Student: The target is a bacterial DUF488 domain-containing protein: MSREARIRVARIYDDVEPDDGQRVLVDRIWPRGIRKDDPRVGIWCKGVAPSTELRQWYHHQPERFDEFAARYEAELSGSAALAELHTLAQGGVVTLVTATREVAGSHVAVLANLLKAR

The starting minibinder is: SAAEEVQERISMELIGELMNNIRRFMRRYLRLRRRGADPKRLRRLAARLMSRLNFVLSFIARFYATMSHVPARSRRAIRRVYREIARKQRILRQ

Modelled complex:
Amino acid sequence: MSREARIRVARIYDDVEPDDGQRVLVDRIWPRGIRKDDPRVGIWCKGVAPSTELRQWYHHQPERFDEFAARYEAELSGSAALAELHTLAQGGVVTLVTATREVAGSHVAVLANLLKAR
Amino acid sequence: SAAEEVQERISMELIGELMNNIRRFMRRYLRLRRRGADPKRLRRLAARLMSRLNFVLSFIARFYATMSHVPARSRRAIRRVYREIARKQRILRQ
Repeated sequence: MSREARIRVARIYDDVEPDDGQRVLVDRIWPRGIRKDDPRVGIWCKGVAPSTELRQWYHHQPERFDEFAARYEAELSGSAALAELHTLAQGGVVTLVTATREVAGSHVAVLANLLKAR
Repeated sequence: SAAEEVQERISMELIGELMNNIRRFMRRYLRLRRRGADPKRLRRLAARLMSRLNFVLSFIARFYATMSHVPARSRRAIRRVYREIARKQRILRQ
């Protein structure tokens, strides 16, 4: 089975897929309109989210994505929260979940690549 | 080793978080079932719960496969998790 099939990405507002495995919300801020007991969330790993300063600097400007990714990877270096996410992924399929509209230009894309590379 | 001690602590915390999530979801499922929610919706929710319970079992299996030693305290906690999983699986199959 492909290792890429172990890490999935989704928006919190999209339907849950049967093959999502363990869903992990990776945003720092709780998504609007989502109850604390909503089955779409899974567990909340806010510790892997970019710092507030980095998120605000990026402000979803696509031309900044390469620098954002490099700075975000630097924030994650030695991160206990990233180690937790790696450990969780050893158990099976993990779906990284975000409220962000543009997944490809978000922190979730960076996280997915980091998790797949290991 | 120190690395194994860190991994054991992280793994036990993750098991706790996974089970907390399952408990919240299970309470919602049981409330909806008691109120007579649509059977198709209940089957989808039960399947999701079963999948999460199976994920915890797989996670524990990988944990034991990677550890050279697991302290008695952690083994006792995992036995309680197994019993809880078994109870929830029986409820979901009803």

All structures and outcomes here are computed predictions, without experimental confirmation.

Does Arg24→Leu/Phe25→Val in the binder weaken or strengthen binding?

Tutor: In the first helix, Arg24 grazes target Lys36 and Gly42, while Phe25 rests on target Pro39. The pair strengthens predicted binding, making this variant the incumbent, the design to build on. Leu24 brushes target Lys36 and Asp37, Val25 stays on Pro39, and binder Leu45 joins it there. The smaller valine may let the helices settle around the proline, but neither change can be credited alone.

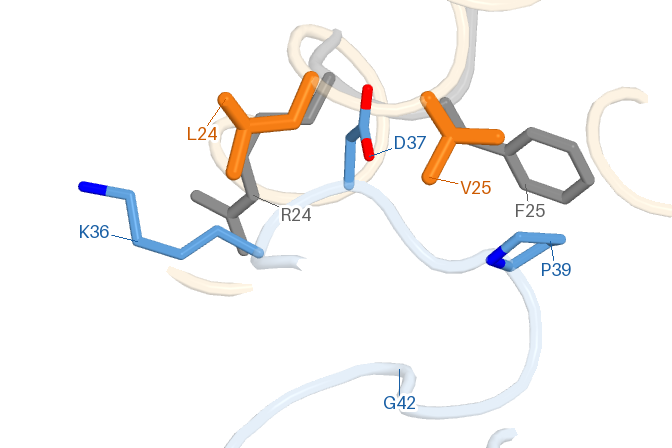
Arg24→Leu/Phe25→Val, with old side chains gray, new ones orange, and target Lys36, Asp37, Pro39 and Gly42 blue. Each close-up shows one of several predicted models, with close polar atoms joined by dashes; the text counts only contacts that most of the models share.

Student: Does binding survive Arg52→Lys/Phe59→Glu intact?

Tutor: In the second helix, Arg52 hydrogen-bonds to the backbone of target Pro39, near the similarly charged target Arg23. Phe59 covers target Thr87, Leu88 and Gly91. No, predicted binding weakens sharply, with no reliable placement of the binder. Lysine may miss the hydrogen bond, or glutamate may resist burial.

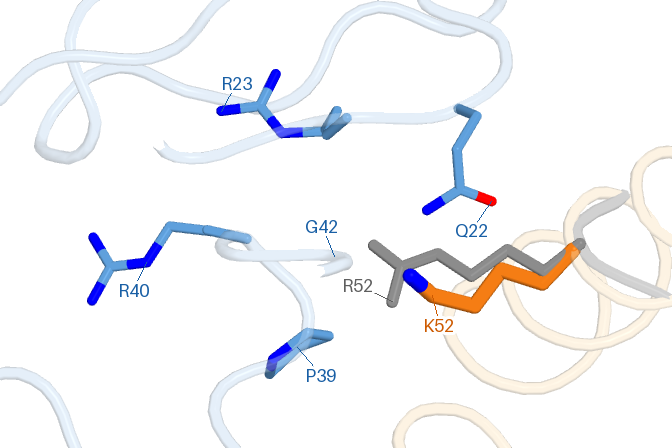
Arg52→Lys, overlaid on the incumbent's pose near target Arg23 and Pro39.

Student: Is Ser58→Gln/Phe59→Arg predicted to be the better binder?

Tutor: Ser58 only skims target Gly91, beside the patch under Phe59. No, it is predicted to be much worse, and its position is uncertain. Replacing an aromatic ring with a charge could spoil packing against target Leu88, though the longer glutamine may also contribute.

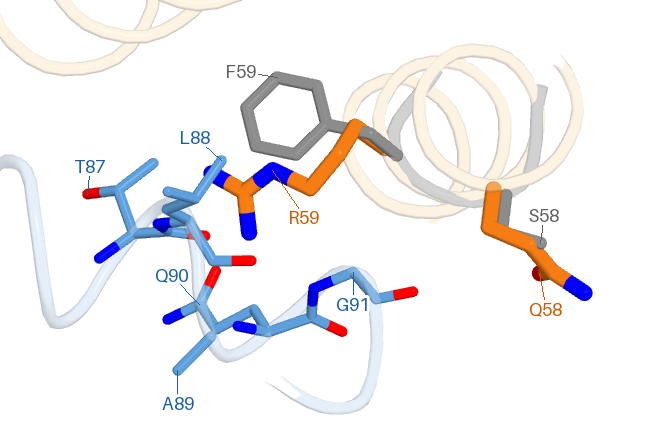
Ser58→Gln/Phe59→Arg, overlaid on the incumbent's pose near target Thr87, Leu88 and Gly91.

Student: Were the binder to carry Arg28→Phe/Phe55→Ile, how would it fare?

Tutor: First-helix Arg28 forms a salt bridge with target Asp37, touches target Pro39 and lies near target Arg35. Second-helix Phe55 sits against target Gln22, Leu88, Gly91 and Gly92. The variant would likely fare far worse than the incumbent. No convincing complex emerges, and losing either the salt bridge or the broad ring could be responsible.

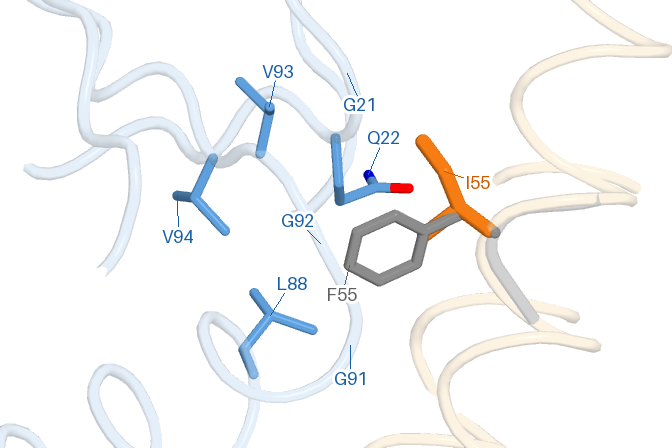
Phe55→Ile, overlaid on the incumbent's pose near target Gln22, Leu88, Gly91 and Gly92.

Student: Does Leu18→His bind more tightly or more loosely than the incumbent?

Tutor: Leu18, in the first helix, nestles among target Gln22, Ile43 and Leu88. The variant is predicted to bind far more loosely, with no dependable arrangement. Histidine's polar ring probably suits the greasy isoleucine and leucine poorly.

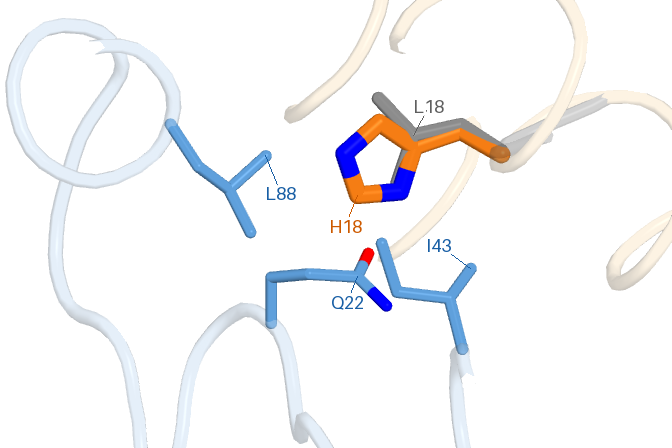
Leu18→His, overlaid on the incumbent's pose near target Gln22, Ile43 and Leu88.

Student: What is the expected effect of Phe59→Gln?

Tutor: This alters only the ring lying on target Thr87, Leu88 and Gly91. It is expected to diminish binding greatly, leaving the contacts unresolved. Glutamine is neutral, so the trouble here seems to go beyond charge to the loss of phenylalanine's flat, nonpolar face.

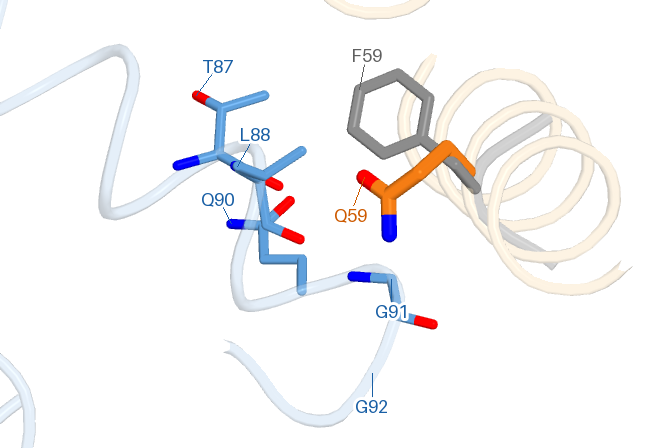
Phe59→Gln, overlaid on the incumbent's pose near target Thr87, Leu88 and Gly91.

Student: Does Leu14→Gln weaken or strengthen binding?

Tutor: Leu14, a turn from binder Leu18, presses against target Glu84, Thr87 and Leu88. The change weakens modelled binding severely, and the binder has no clear position. Glutamine is similar in size, but burying its amide probably costs hydrogen bonds to water that this patch cannot replace.

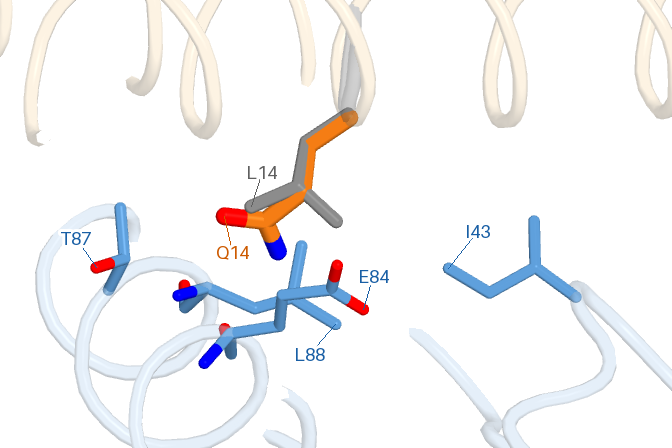
Leu14→Gln, overlaid on the incumbent's pose near target Glu84, Thr87 and Leu88.

Student: Does binding survive Arg52→Phe intact?

Tutor: Arg52 donates its hydrogen bond to target Pro39 while sitting close to the positive target Arg23. No, predicted binding falls steeply, without a trustworthy pose. Phenylalanine removes any repulsion, but it cannot bond to the backbone, and its rigid ring may fit badly.

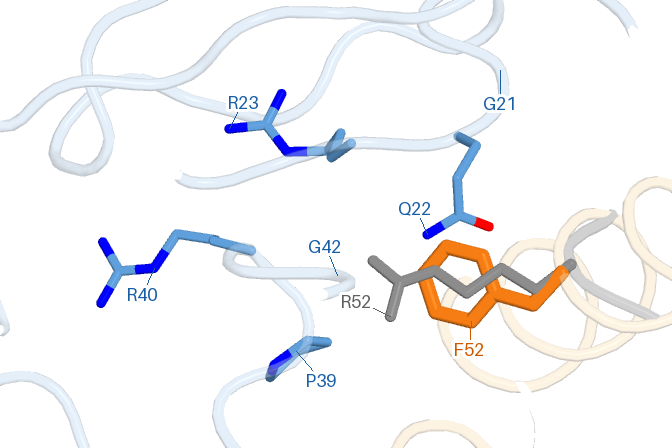
Arg52→Phe, overlaid on the incumbent's pose near target Arg23 and Pro39.

Student: Is Phe59→Trp predicted to be the better binder?

Tutor: Here another aromatic takes phenylalanine's place over target Thr87, Leu88 and Gly91. No, it is predicted to be far worse, and cannot be placed with confidence. Tryptophan may be too bulky. Together with the polar replacements, this suggests that the patch selects for shape as well as greasiness.

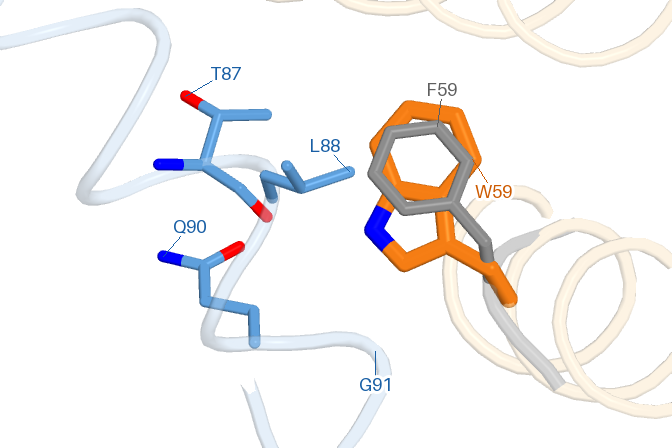
Phe59→Trp, overlaid on the incumbent's pose near target Thr87, Leu88 and Gly91.

Student: How would a binder carrying Arg62→Glu fare?

Tutor: Arg62, further along the second helix, leans on target Gln90. The variant would likely fare much worse, with no settled binding geometry. Glutamate is shorter and reverses the charge, but that contact alone hardly explains so large a loss.

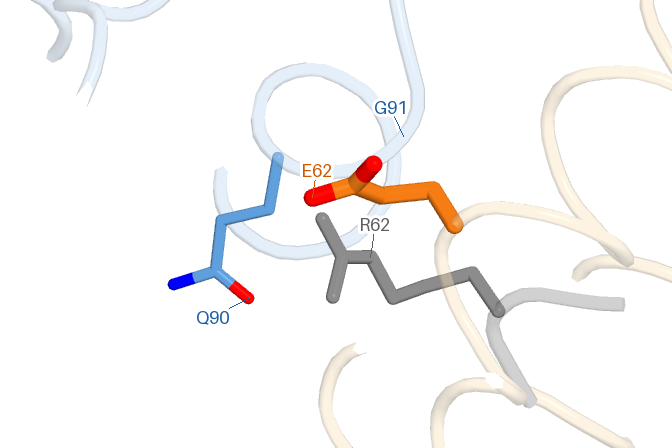
Arg62→Glu beside target Gln90 and Gly91.

Student: Does Phe55→Leu bind more tightly or more loosely?

Tutor: Phe55 spans target Gln22, Leu88, Gly91 and Gly92. The prediction is much looser binding, with the contacts in doubt. Glycines leave backbone exposed, and a flat ring may cover it better than branched leucine or isoleucine can.

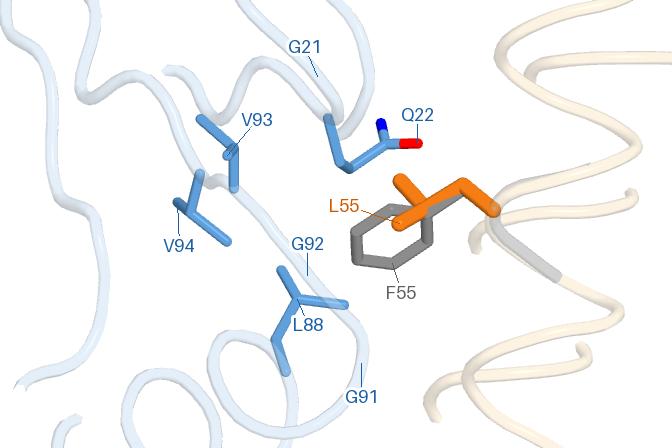
Phe55→Leu, overlaid on the incumbent's pose near target Gln22, Leu88, Gly91 and Gly92.

Student: What effect is expected from Glu13→Arg?

Tutor: Glu13, in the first helix, lies near target Glu84, negative beside negative. The change is expected to enhance binding, and joins Leu24 and Val25 in the incumbent. Arg13 forms a salt bridge with Glu84, so the gain probably comes from turning repulsion into attraction.

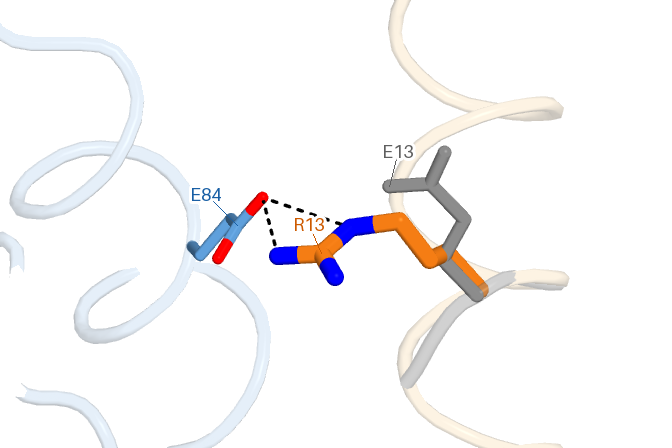
Glu13→Arg beside target Glu84.

Student: Does Asn21→Ser weaken or strengthen binding?

Tutor: First-helix Asn21 rests against Gly42 in a target loop and hydrogen-bonds to its backbone. The change greatly weakens predicted binding, and no reliable complex results. Serine can form hydrogen bonds too, but may be too short to reach this partner.

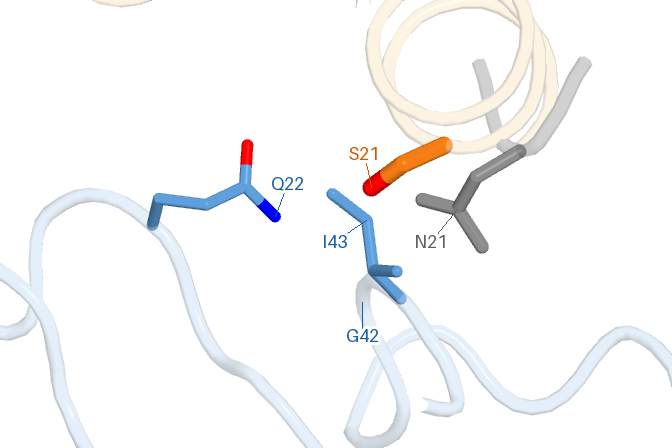
Asn21→Ser beside target Gln22, Gly42 and Ile43.

Student: Does binding survive Leu14→Ala intact?

Tutor: Leu14 fills the space against Glu84, Thr87 and Leu88 on the target's helix. No, computed binding drops sharply, and the pose is uncertain. Alanine is nonpolar but probably leaves a gap. Taken with the glutamine variant, this suggests a need for both bulk and hydrophobicity.

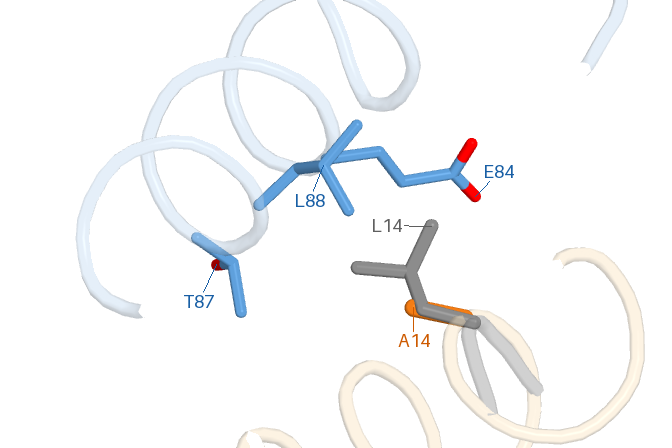
Leu14→Ala, overlaid on the incumbent's pose near target Glu84, Thr87 and Leu88.

Student: Is Arg48→Ile predicted to be the better binder?

Tutor: Arg48, in the second helix, touches target Val16. Yes, the variant is predicted to be far better, and becomes the incumbent. Ile48 contacts both Val16 and target Pro39, nonpolar partners that probably prefer a compact hydrocarbon to a long, charged chain. Elsewhere, binder Phe55 reaches target Val94, while binder Glu17 comes near target Glu84, a possible repulsion.

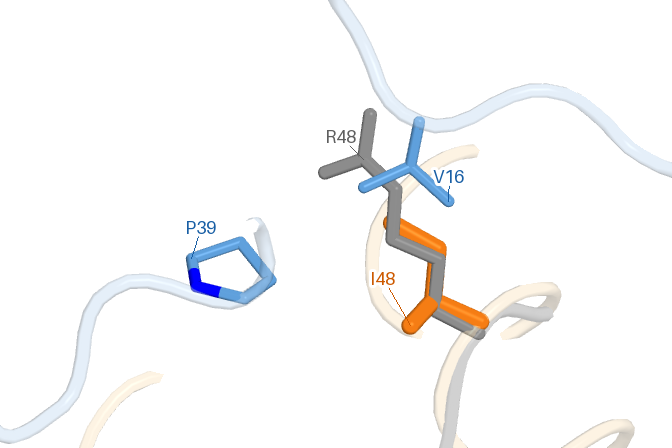
Arg48→Ile beside target Val16 and Pro39.

Student: Were the binder to carry Leu24→Pro/Arg52→Met, how would it fare?

Tutor: Leu24 now rests on target Asp37, and Arg52 still bonds to target Pro39 near target Arg23. It would likely fare worse than the incumbent. Pro24 keeps the Asp37 contact, Met52 finds no consistent partner, and binder Glu17 is no longer close to target Glu84. The missing hydrogen bond may matter, as may proline's tendency to disturb helices.

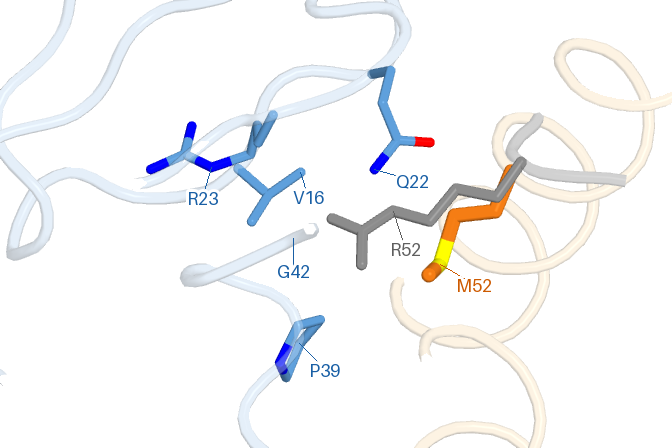
Arg52→Met, with target Val16, Arg23 and Pro39.

Student: Which design ranks highest overall?

Tutor: The one carrying Glu13→Arg/Arg24→Leu/Phe25→Val/Arg48→Ile, which has a confidently modelled interface and is predicted to bind far better than the start: SAAEEVQERISMRLIGELMNNIRLVMRRYLRLRRRGADPKRLRRLAAILMSRLNFVLSFIARFYATMSHVPARSRRAIRRVYREIARKQRILRQ

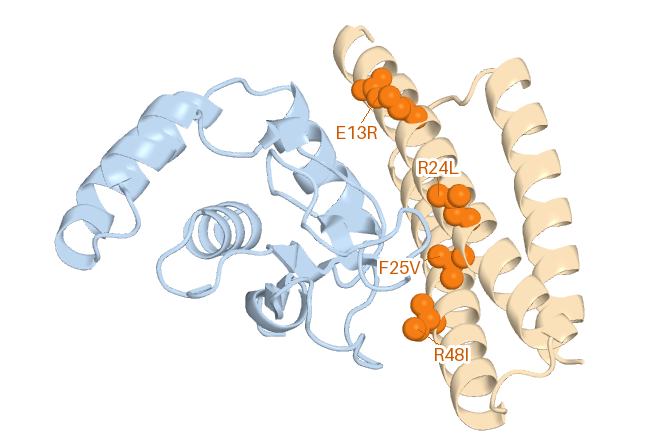
The final complex, with the target pale blue, the binder pale orange and side chains that differ from the start as orange spheres.

Student: What does this target want from a binder?

Tutor: The predictions favor a closely fitted nonpolar core around target Leu88, with leucines at binder positions 14 and 18 and phenylalanines at 55 and 59. Around target Pro39 they favor compact hydrophobic residues, most clearly Ile48, alongside Leu45 and Val25, although Val25's benefit is seen only together with Leu24.

Among the binder's polar residues, they favor Asn21 and Arg52 for hydrogen bonds to the target backbone, Arg13 opposite target Glu84, and Arg62 beside target Gln90. Binder Arg28's salt bridge to target Asp37 may help too, though no variant isolates it.

They disfavor polar or undersized side chains in the core, leucine at 55, tryptophan at 59, glutamate at 13 or 62, and replacements that give up the backbone hydrogen bonds.